# Variants of a minibinder against ribosome-binding factor A

The surface of ribosome-binding factor A that this binder covers is a stretch of β-sheet, together with the loops and helices that border it. The target comes from a bacterium of the Patescibacteria group, and the binder is a helical protein of 94 residues. No assay lies behind this account: every structure and outcome was computed by a structure prediction model.

Target sequence: MTQRQEKVTELLKSLAAQFLQNESNYTSLITVTSADVSKDLKRATIFITVYPTAGEESALNFVKRKRKDFKSFAKSKLKMKSVPFFDFEIDKGEKNRQRIDEISKESRS

Starting binder: SVDYERRFRELGMDQEERFAIRLFQNEVSARQFARLLLKEKGIPEADRPRLTRKLMAIAEAYRASGGSEEGFLEAARRVREVLAEVAEIRRRLQ

Folding the sequences together gives this model.
Amino acid sequence: MTQRQEKVTELLKSLAAQFLQNESNYTSLITVTSADVSKDLKRATIFITVYPTAGEESALNFVKRKRKDFKSFAKSKLKMKSVPFFDFEIDKGEKNRQRIDEISKESRS
Amino acid sequence: SVDYERRFRELGMDQEERFAIRLFQNEVSARQFARLLLKEKGIPEADRPRLTRKLMAIAEAYRASGGSEEGFLEAARRVREVLAEVAEIRRRLQ
């Protein structure tokens, strides 16, 4: 990953966390865990987790409907001439890593 | 910036514990987490203010630590204690 990709990734994670905090409702909570930005900076995916898990599908649908609003928000905060096309996805890697760590810990005891 | 992935992995934290620590960085998000956690677990209204105060105190102490390794370990320990108390209250409700 290039130095520019890394810098943009961290900025987008921070902006997404800020944006989603402002867009939260009282039915579920959303955290941003990571972002994946393409080398050409034209596409970005924001990865989230949702609490409680039962609200995951509804929360994902909600944030996907906010993609244009997030793009406008990011554009207003960044000094970039153009911002990436954004999408949101559930961070399934976080769930899988947690399960793998639990198994490894049990094997050692 | 704190390397949450390493710390979470080292302690084998589950999803609720990870959510708590990430949300404790902000007073508003910590309070919302406490509200949703206690509602989701079906905790009686009479017990919610006390448990909320416990969670908010943990969050405040963690923020005051600047996210230090020691602060993280203490916050993780205290969160586990509160979640265990929540689980016990649920159990007694049948």

In the starting model, the binder's second helix laid Phe19, Arg22 and Leu23 across the target's sheet around Thr31. Its third helix covered the target's Tyr26 to Leu29 segment and Tyr51, while binder Glu5 and Arg18 met a charged target helix carrying Glu94, Arg97 and Asp101. Each mutant was compared with the template, meaning the best design up to that point, beginning with the starting binder.

## L36N

L36N came out behind in the prediction. Leu36, on the binder's third helix, had rested against target Thr27, Ser28 and Leu29, and with asparagine there the model could not place the binder reliably. An amide is costly to bury without hydrogen-bond partners, so it was probably a poor substitute for leucine's hydrocarbon.

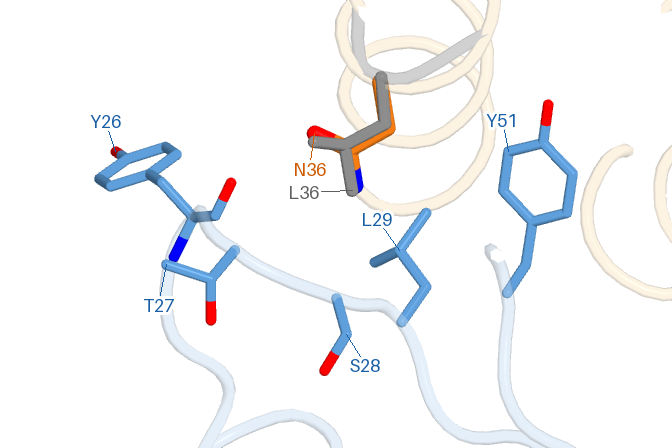
L36N laid onto the template's pose, with the old side chain gray, the new one orange, and target residues including Thr27, Ser28 and Leu29 blue. Throughout, dashed lines are the polar contacts of just the one model drawn; the description keeps to bonds found in a majority of the models.

## R9Y, F19Y, S29H and R35I

Together, R9Y, F19Y, S29H and R35I were predicted to weaken binding. Binder Phe19 had lain against target Thr31 and Thr49 to Tyr51, and binder Arg35 had hydrogen-bonded to the backbone of target Tyr26. The other two positions had made little contact. The mutant's placement was uncertain, and no single mutation could be blamed.

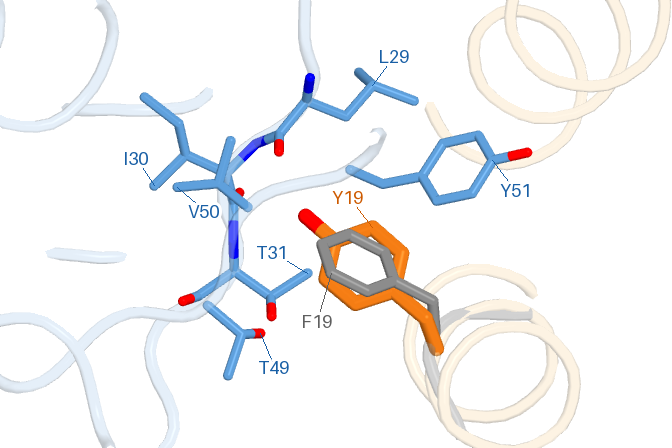
F19Y superimposed on the template's pose, near target Thr31, Thr49 and Tyr51.

## E5D

E5D left the prediction essentially unchanged. The shorter aspartate, on the binder's first helix, lost glutamate's salt bridge to target Arg97 and stayed near the like charge of target Glu94. That bridge apparently contributed little, and the template was retained.

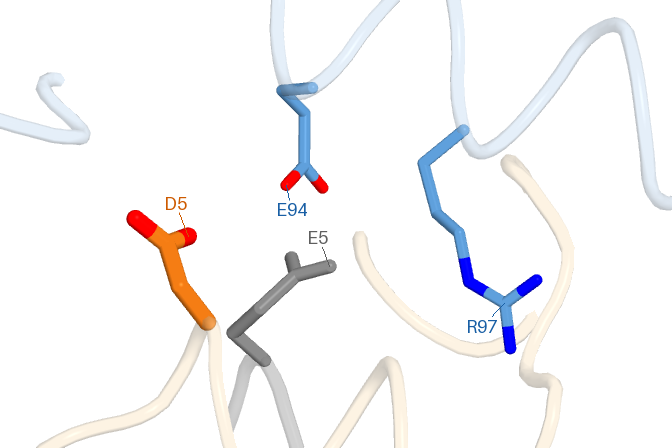
E5D beside target Glu94 and Arg97.

## R9K, E16S, N26Q and L36T

The mutant carrying R9K, E16S, N26Q and L36T fell behind in the prediction. In the template, binder Glu16 had hydrogen-bonded to target Tyr51, and binder Asn26 to target Gln21. Both residues were replaced, along with Leu36, and no dependable binding mode emerged. Putting a small polar residue at position 36 echoed L36N, although the other mutations may have contributed.

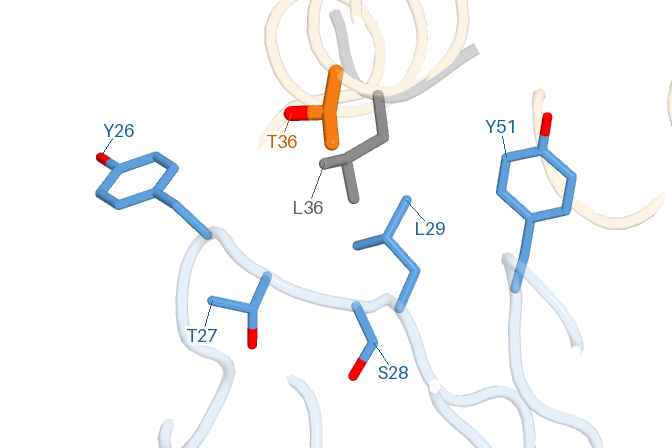
L36T on the template's pose, with target Tyr26 to Leu29 and Tyr51.

## G12Y and R18Y

The pair G12Y and R18Y was expected to hurt. Arg18, on the binder's second helix, had formed salt bridges with target Glu94 and Asp101, while the binder's loop residue Gly12 only grazed target Lys105. Tyrosine offers neither arginine's charge nor glycine's backbone freedom, so either mutation might explain why the model could not settle on a complex.

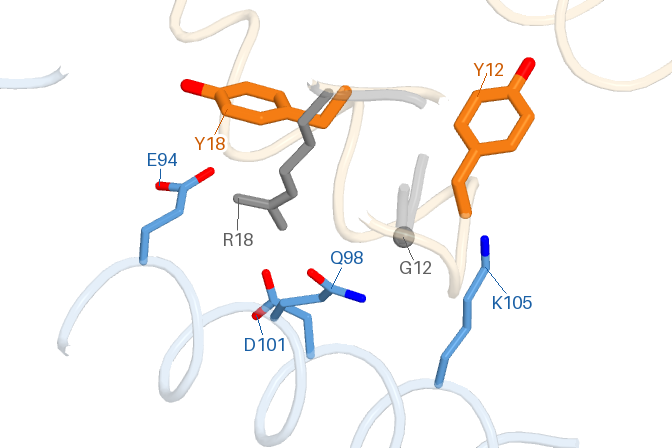
R18Y and G12Y overlaid on the template's pose, with target Glu94, Gln98, Asp101 and Lys105.

## S29P

With S29P, predicted binding stayed about level, and the mutation was not kept. Binder Ser29 had brushed target Gln21, and the proline made similarly faint contact with target Leu29. The position lies near the start of the third helix, where proline is usually easiest to accommodate.

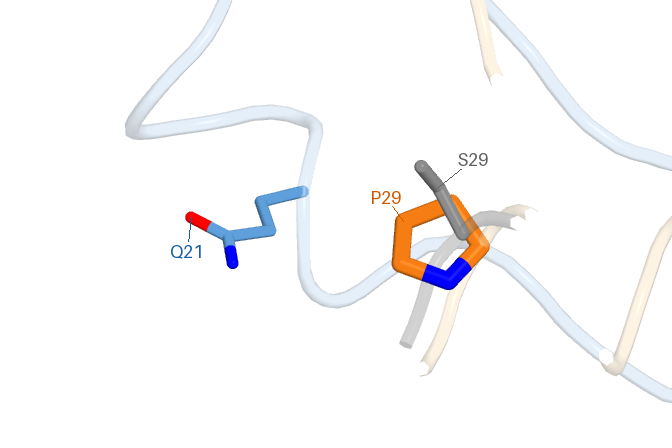
S29P near target Gln21.

## E10D and R35Y

E10D with R35Y made no appreciable difference to the prediction, so the template stood. Binder position 10 had no consistent target partner either way. At position 35, tyrosine lost arginine's hydrogen bond to the backbone of target Tyr26 but still leaned on that residue, as binder Leu36 now did too. The hydrogen bond may have been dispensable, or offset by the added packing.

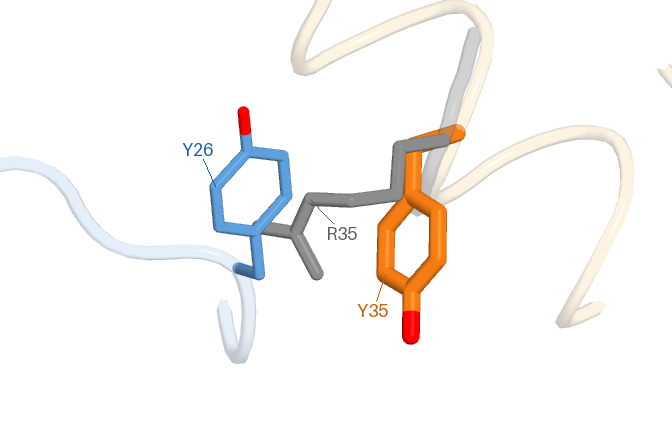
R35Y next to target Tyr26.

## E16W, R18S, L23Y and Q32W

Combining E16W, R18S, L23Y and Q32W weakened predicted binding. Binder Leu23 and Gln32 had both touched target Leu29, and binder Glu16 had met target Tyr51. Large aromatics may have crowded this patch, while serine could not maintain the salt bridges of binder Arg18. The modelled complex was too uncertain to distinguish these explanations.

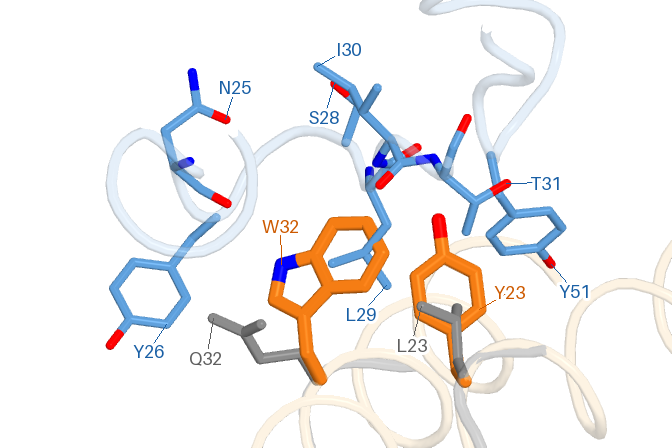
Q32W and L23Y laid onto the template's pose, around target Tyr26, Leu29, Thr31 and Tyr51.

## E5R and F19H

E5R and F19H came out ahead in the prediction, and this mutant became the template. Binder Arg5 formed a salt bridge with target Asp91, replacing an acid that had paired with target Arg97 but sat close to Glu94. Binder His19 kept phenylalanine's contacts with target Thr49, Val50 and Tyr51, though not Thr31.

There were apparent costs: binder Arg18, Leu23 and Asn26 lost contacts with target Gln98, Thr31 and Gln21, respectively, and binder Arg9 came near the like charge of target Arg97. A better charge match at position 5 could have outweighed these, but neither mutation was tested alone.

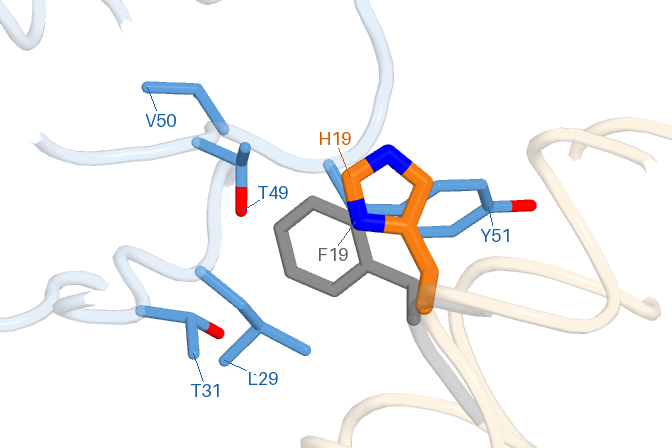
F19H among target Thr31, Thr49, Val50 and Tyr51.

## R22E

R22E was predicted to weaken binding severely. In the new template, binder Arg22 stretched over target Thr31 and Thr33 and formed a salt bridge with Glu94. Glutamate would bring a negative charge toward that acid and cover less of the strand, which may be why the binder no longer had a well-defined position.

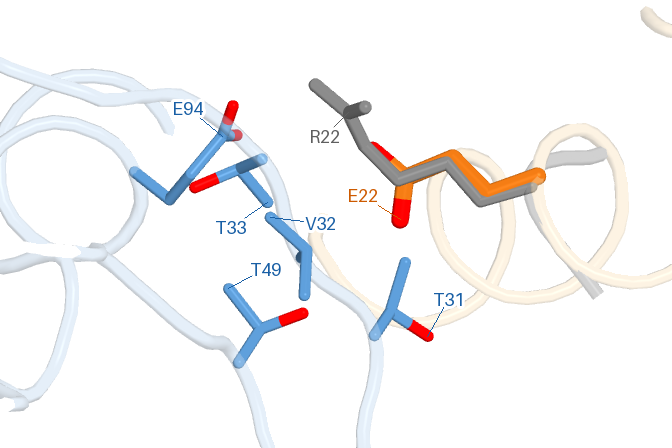
R22E with target Thr31, Thr33 and Glu94.

## R22I and N26Y

The double mutant R22I and N26Y also landed far behind in the prediction, and it could not be placed with any certainty. Binder Asn26 had no regular partner in this template, so the loss of Arg22 and its bridge to target Glu94 was the likelier cause. A penalty from the bulky tyrosine could not be excluded.

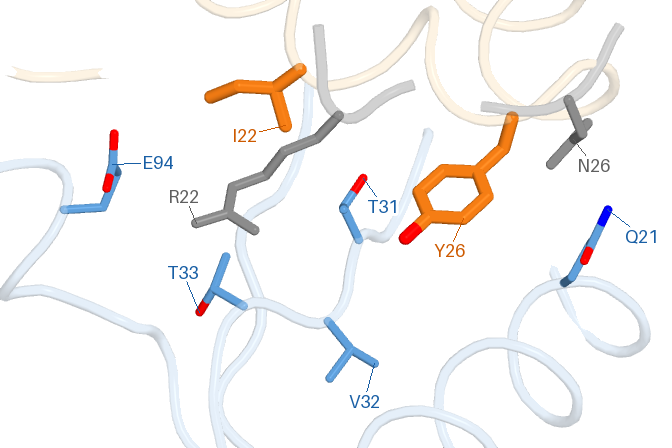
R22I and N26Y with target Gln21, Thr31, Thr33 and Glu94.

## L37R

L37R was expected to hurt badly. Leu37, on the binder's third helix, had made only glancing contact with target Tyr51, yet the mutant gave no trustworthy complex. So slight a contact does not explain the size of the effect. Perhaps a long, charged side chain disturbed the nearby nonpolar packing or the binder's own fold.

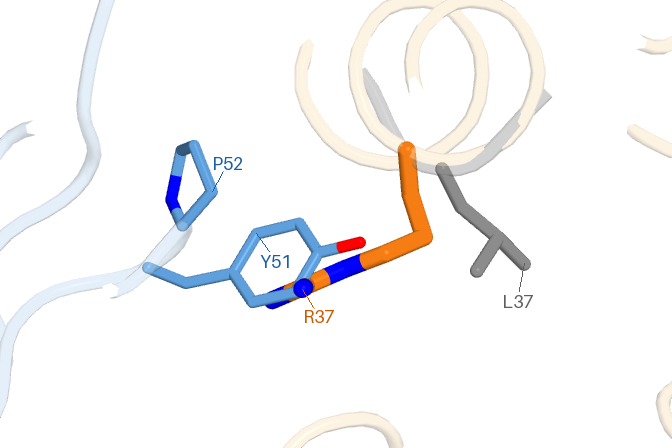
L37R superimposed on the template's pose, beside target Tyr51 and Pro52.

## L36Y

Predicted binding dropped sharply with L36Y. Binder Leu36 had fitted among target Thr27, Leu29 and Tyr51, and with tyrosine the model found no convincing arrangement. The site probably lacked room for the ring and its hydroxyl. Taken with L36N, this suggested that both size and polarity mattered here.

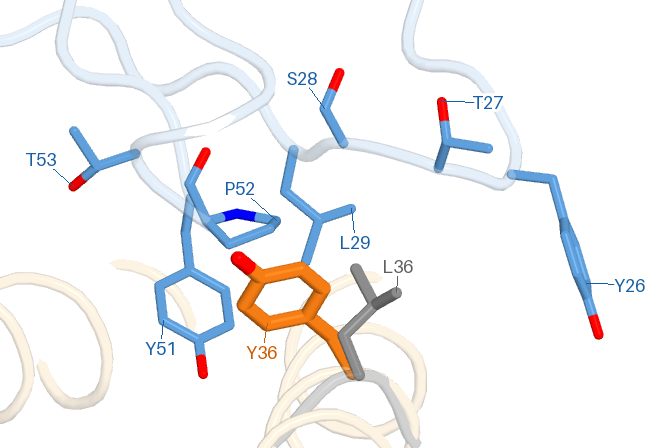
L36Y on the template's pose, among target Thr27, Leu29, Tyr51 and Pro52.

## L23S

L23S was predicted to strengthen binding greatly and was carried into the template. Binder Leu23 had pressed against target Leu29, which serine scarcely reached. The gains appeared elsewhere: binder Asn26 recovered its hydrogen bond to target Gln21, binder Val28 settled against the same glutamine, and binder Phe33 met target Leu29. Leucine may have acted as a spacer, so that trimming it let the following loop and third helix seat better. A side chain can touch the target and still be in the way.

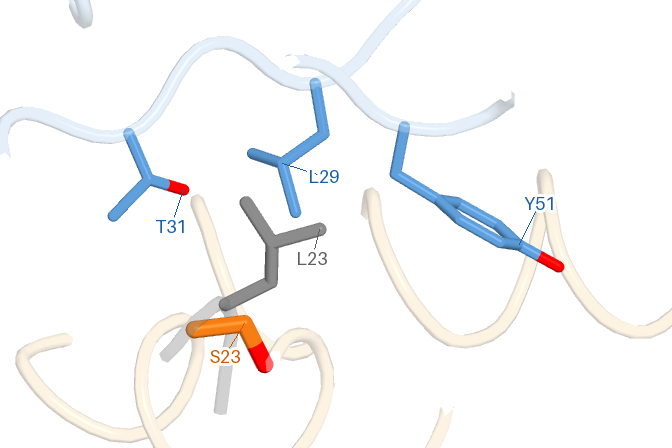
L23S facing target Leu29, Thr31 and Tyr51.

## R5K, Q25R, Q32M and L37F

The set R5K, Q25R, Q32M and L37F moved ahead in the prediction, and all four mutations entered the template. Binder Gln25 had lacked a steady partner, whereas Arg25 lay against target Thr31 and hydrogen-bonded both to it and to the backbone of Ile30. Arginine's reach and multiple donors suit the exposed oxygens of a strand. Binder Met32 gave up glutamine's hydrogen bond to the backbone of target Ser28, but spread its flexible, nonpolar chain over Tyr26, Ser28 and Leu29.

Binder Lys5 kept the salt bridge to target Asp91, though not one that Arg5 had by then made to Glu94. Binder Phe37 contacted target Tyr51 as leucine had, and binder Arg35 lost its packing against target Tyr26. Positions 25 and 32 showed the clearest new contacts, but the credit belonged to the group.

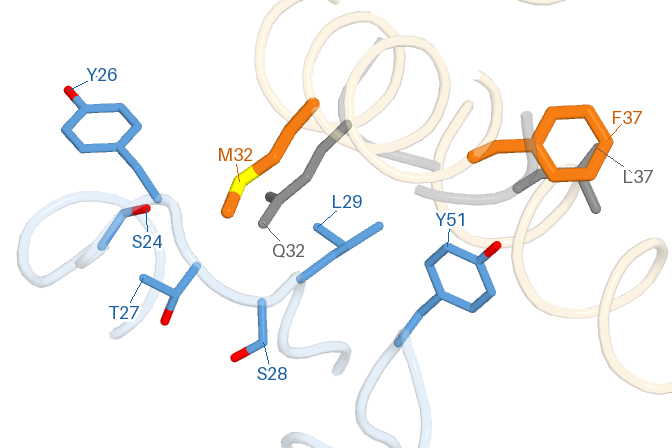
Q32M and L37F with target Tyr26, Ser28, Leu29 and Tyr51.

## Q15I and L36A

Q15I with L36A was expected to hurt binding. Binder Ile15 gained contact with target Gln98, where glutamine had merely skimmed Glu94. Binder Ala36 still touched target Tyr51 but no longer reached Ser28 or Leu29, and binder Val28 came away from target Gln21. Given the earlier mutants at position 36, shortening the leucine was the more plausible cause.

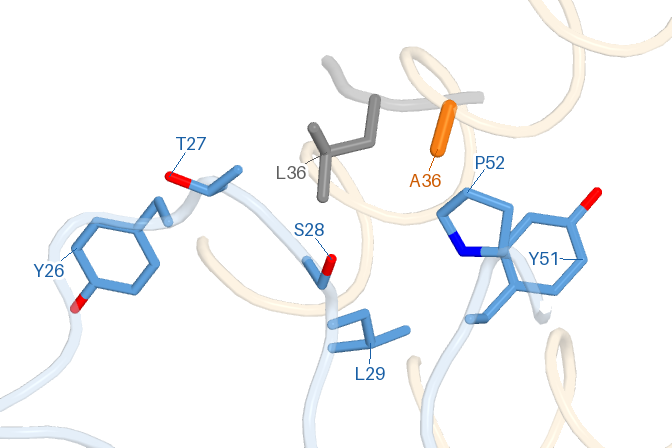
L36A with target Ser28, Leu29 and Tyr51.

## R9H

R9H came out roughly even with the template in the prediction and was not adopted. Binder Arg9 had hardly touched target Arg97, whereas histidine lay against it and made a hydrogen bond. The added contact did not translate into a predicted gain, perhaps because water competes well for such polar groups.

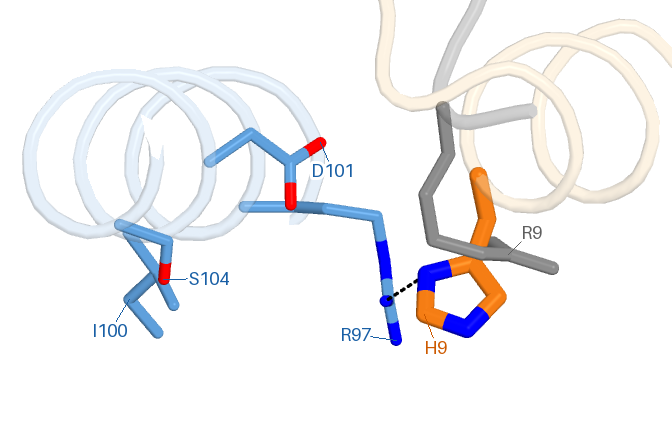
R9H near target Arg97, Ile100 and Asp101.

## K5R

Restoring arginine through K5R was neutral in the prediction, so lysine stayed. Both binder residues formed the salt bridge with target Asp91, and arginine also touched target Gly93. Either positive side chain seemed able to do the job.

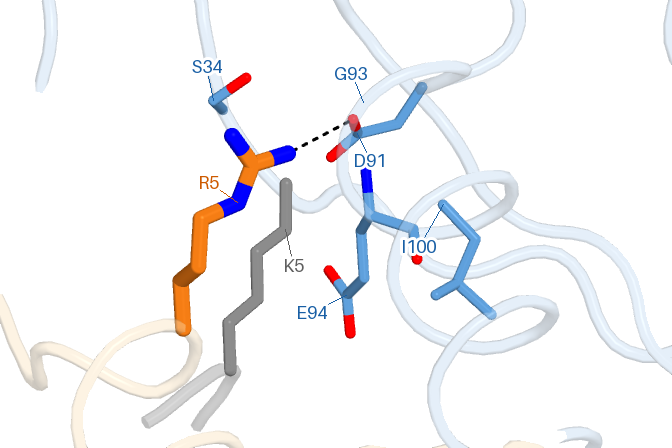
K5R beside target Asp91, Gly93 and Glu94.

## R22L

R22L put the design far behind in the prediction. Leucine kept contact with target Thr31 but lost Thr33 and the salt bridge to Glu94. Binder Arg25 also rearranged, exchanging its hydrogen bonds to target Ile30 and Thr31 for one to the backbone of Val32. As with glutamate and isoleucine, the result suggested that position 22 needed arginine's combination of length and positive charge.

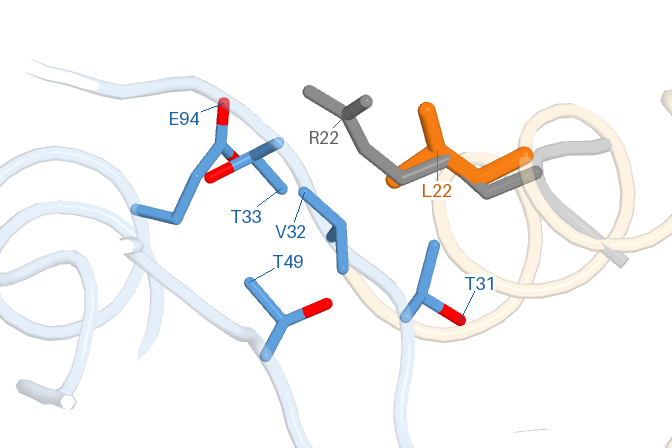
R22L with target Thr31, Val32, Thr33 and Glu94.

## The final design: E5K, F19H, L23S, Q25R, Q32M and L37F

The best design of the series was the template established by R5K, Q25R, Q32M and L37F, which also carried F19H and L23S. It came out far ahead of the starting binder in the prediction, with a confidently modelled interface.

Final binder: SVDYKRRFRELGMDQEERHAIRSFRNEVSARMFARLFLKEKGIPEADRPRLTRKLMAIAEAYRASGGSEEGFLEAARRVREVLAEVAEIRRRLQ

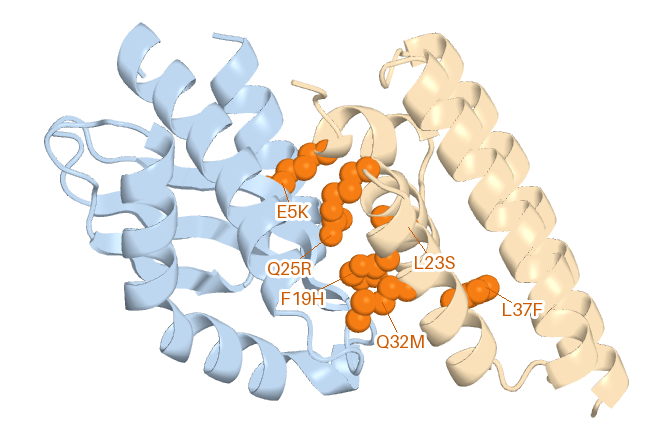
The whole final complex, with the target pale blue, the binder pale orange and the side chains that differ from the start as orange spheres.

## What this target wants from a binder

The predictions favored long, positive side chains over the target's sheet and the acids beside it. The clearest case was binder Arg22, which covered target Thr31 and Thr33 and paired with Glu94. Every mutant that replaced it fell far behind. Binder Arg25 on the same strand, lysine or arginine at position 5 facing target Asp91, and binder His19 against target Tyr51 were also favored, though their gains came only in combinations.

The predictions also favored well-fitted nonpolar side chains around target Leu29 and Tyr51, supplied by binder Met32, Phe33, Leu36 and Phe37. At position 36, leucine did better than every mutant with a smaller, more polar or aromatic residue. At position 23, a small serine was much preferred to leucine, apparently letting binder Asn26 and Val28 engage target Gln21.

On this computed evidence, a design should avoid losing Arg22 or Leu36, placing arginine at position 37, or keeping bulk at position 23. An added hydrogen bond from binder position 9 or a lost one from position 35 made little predicted difference.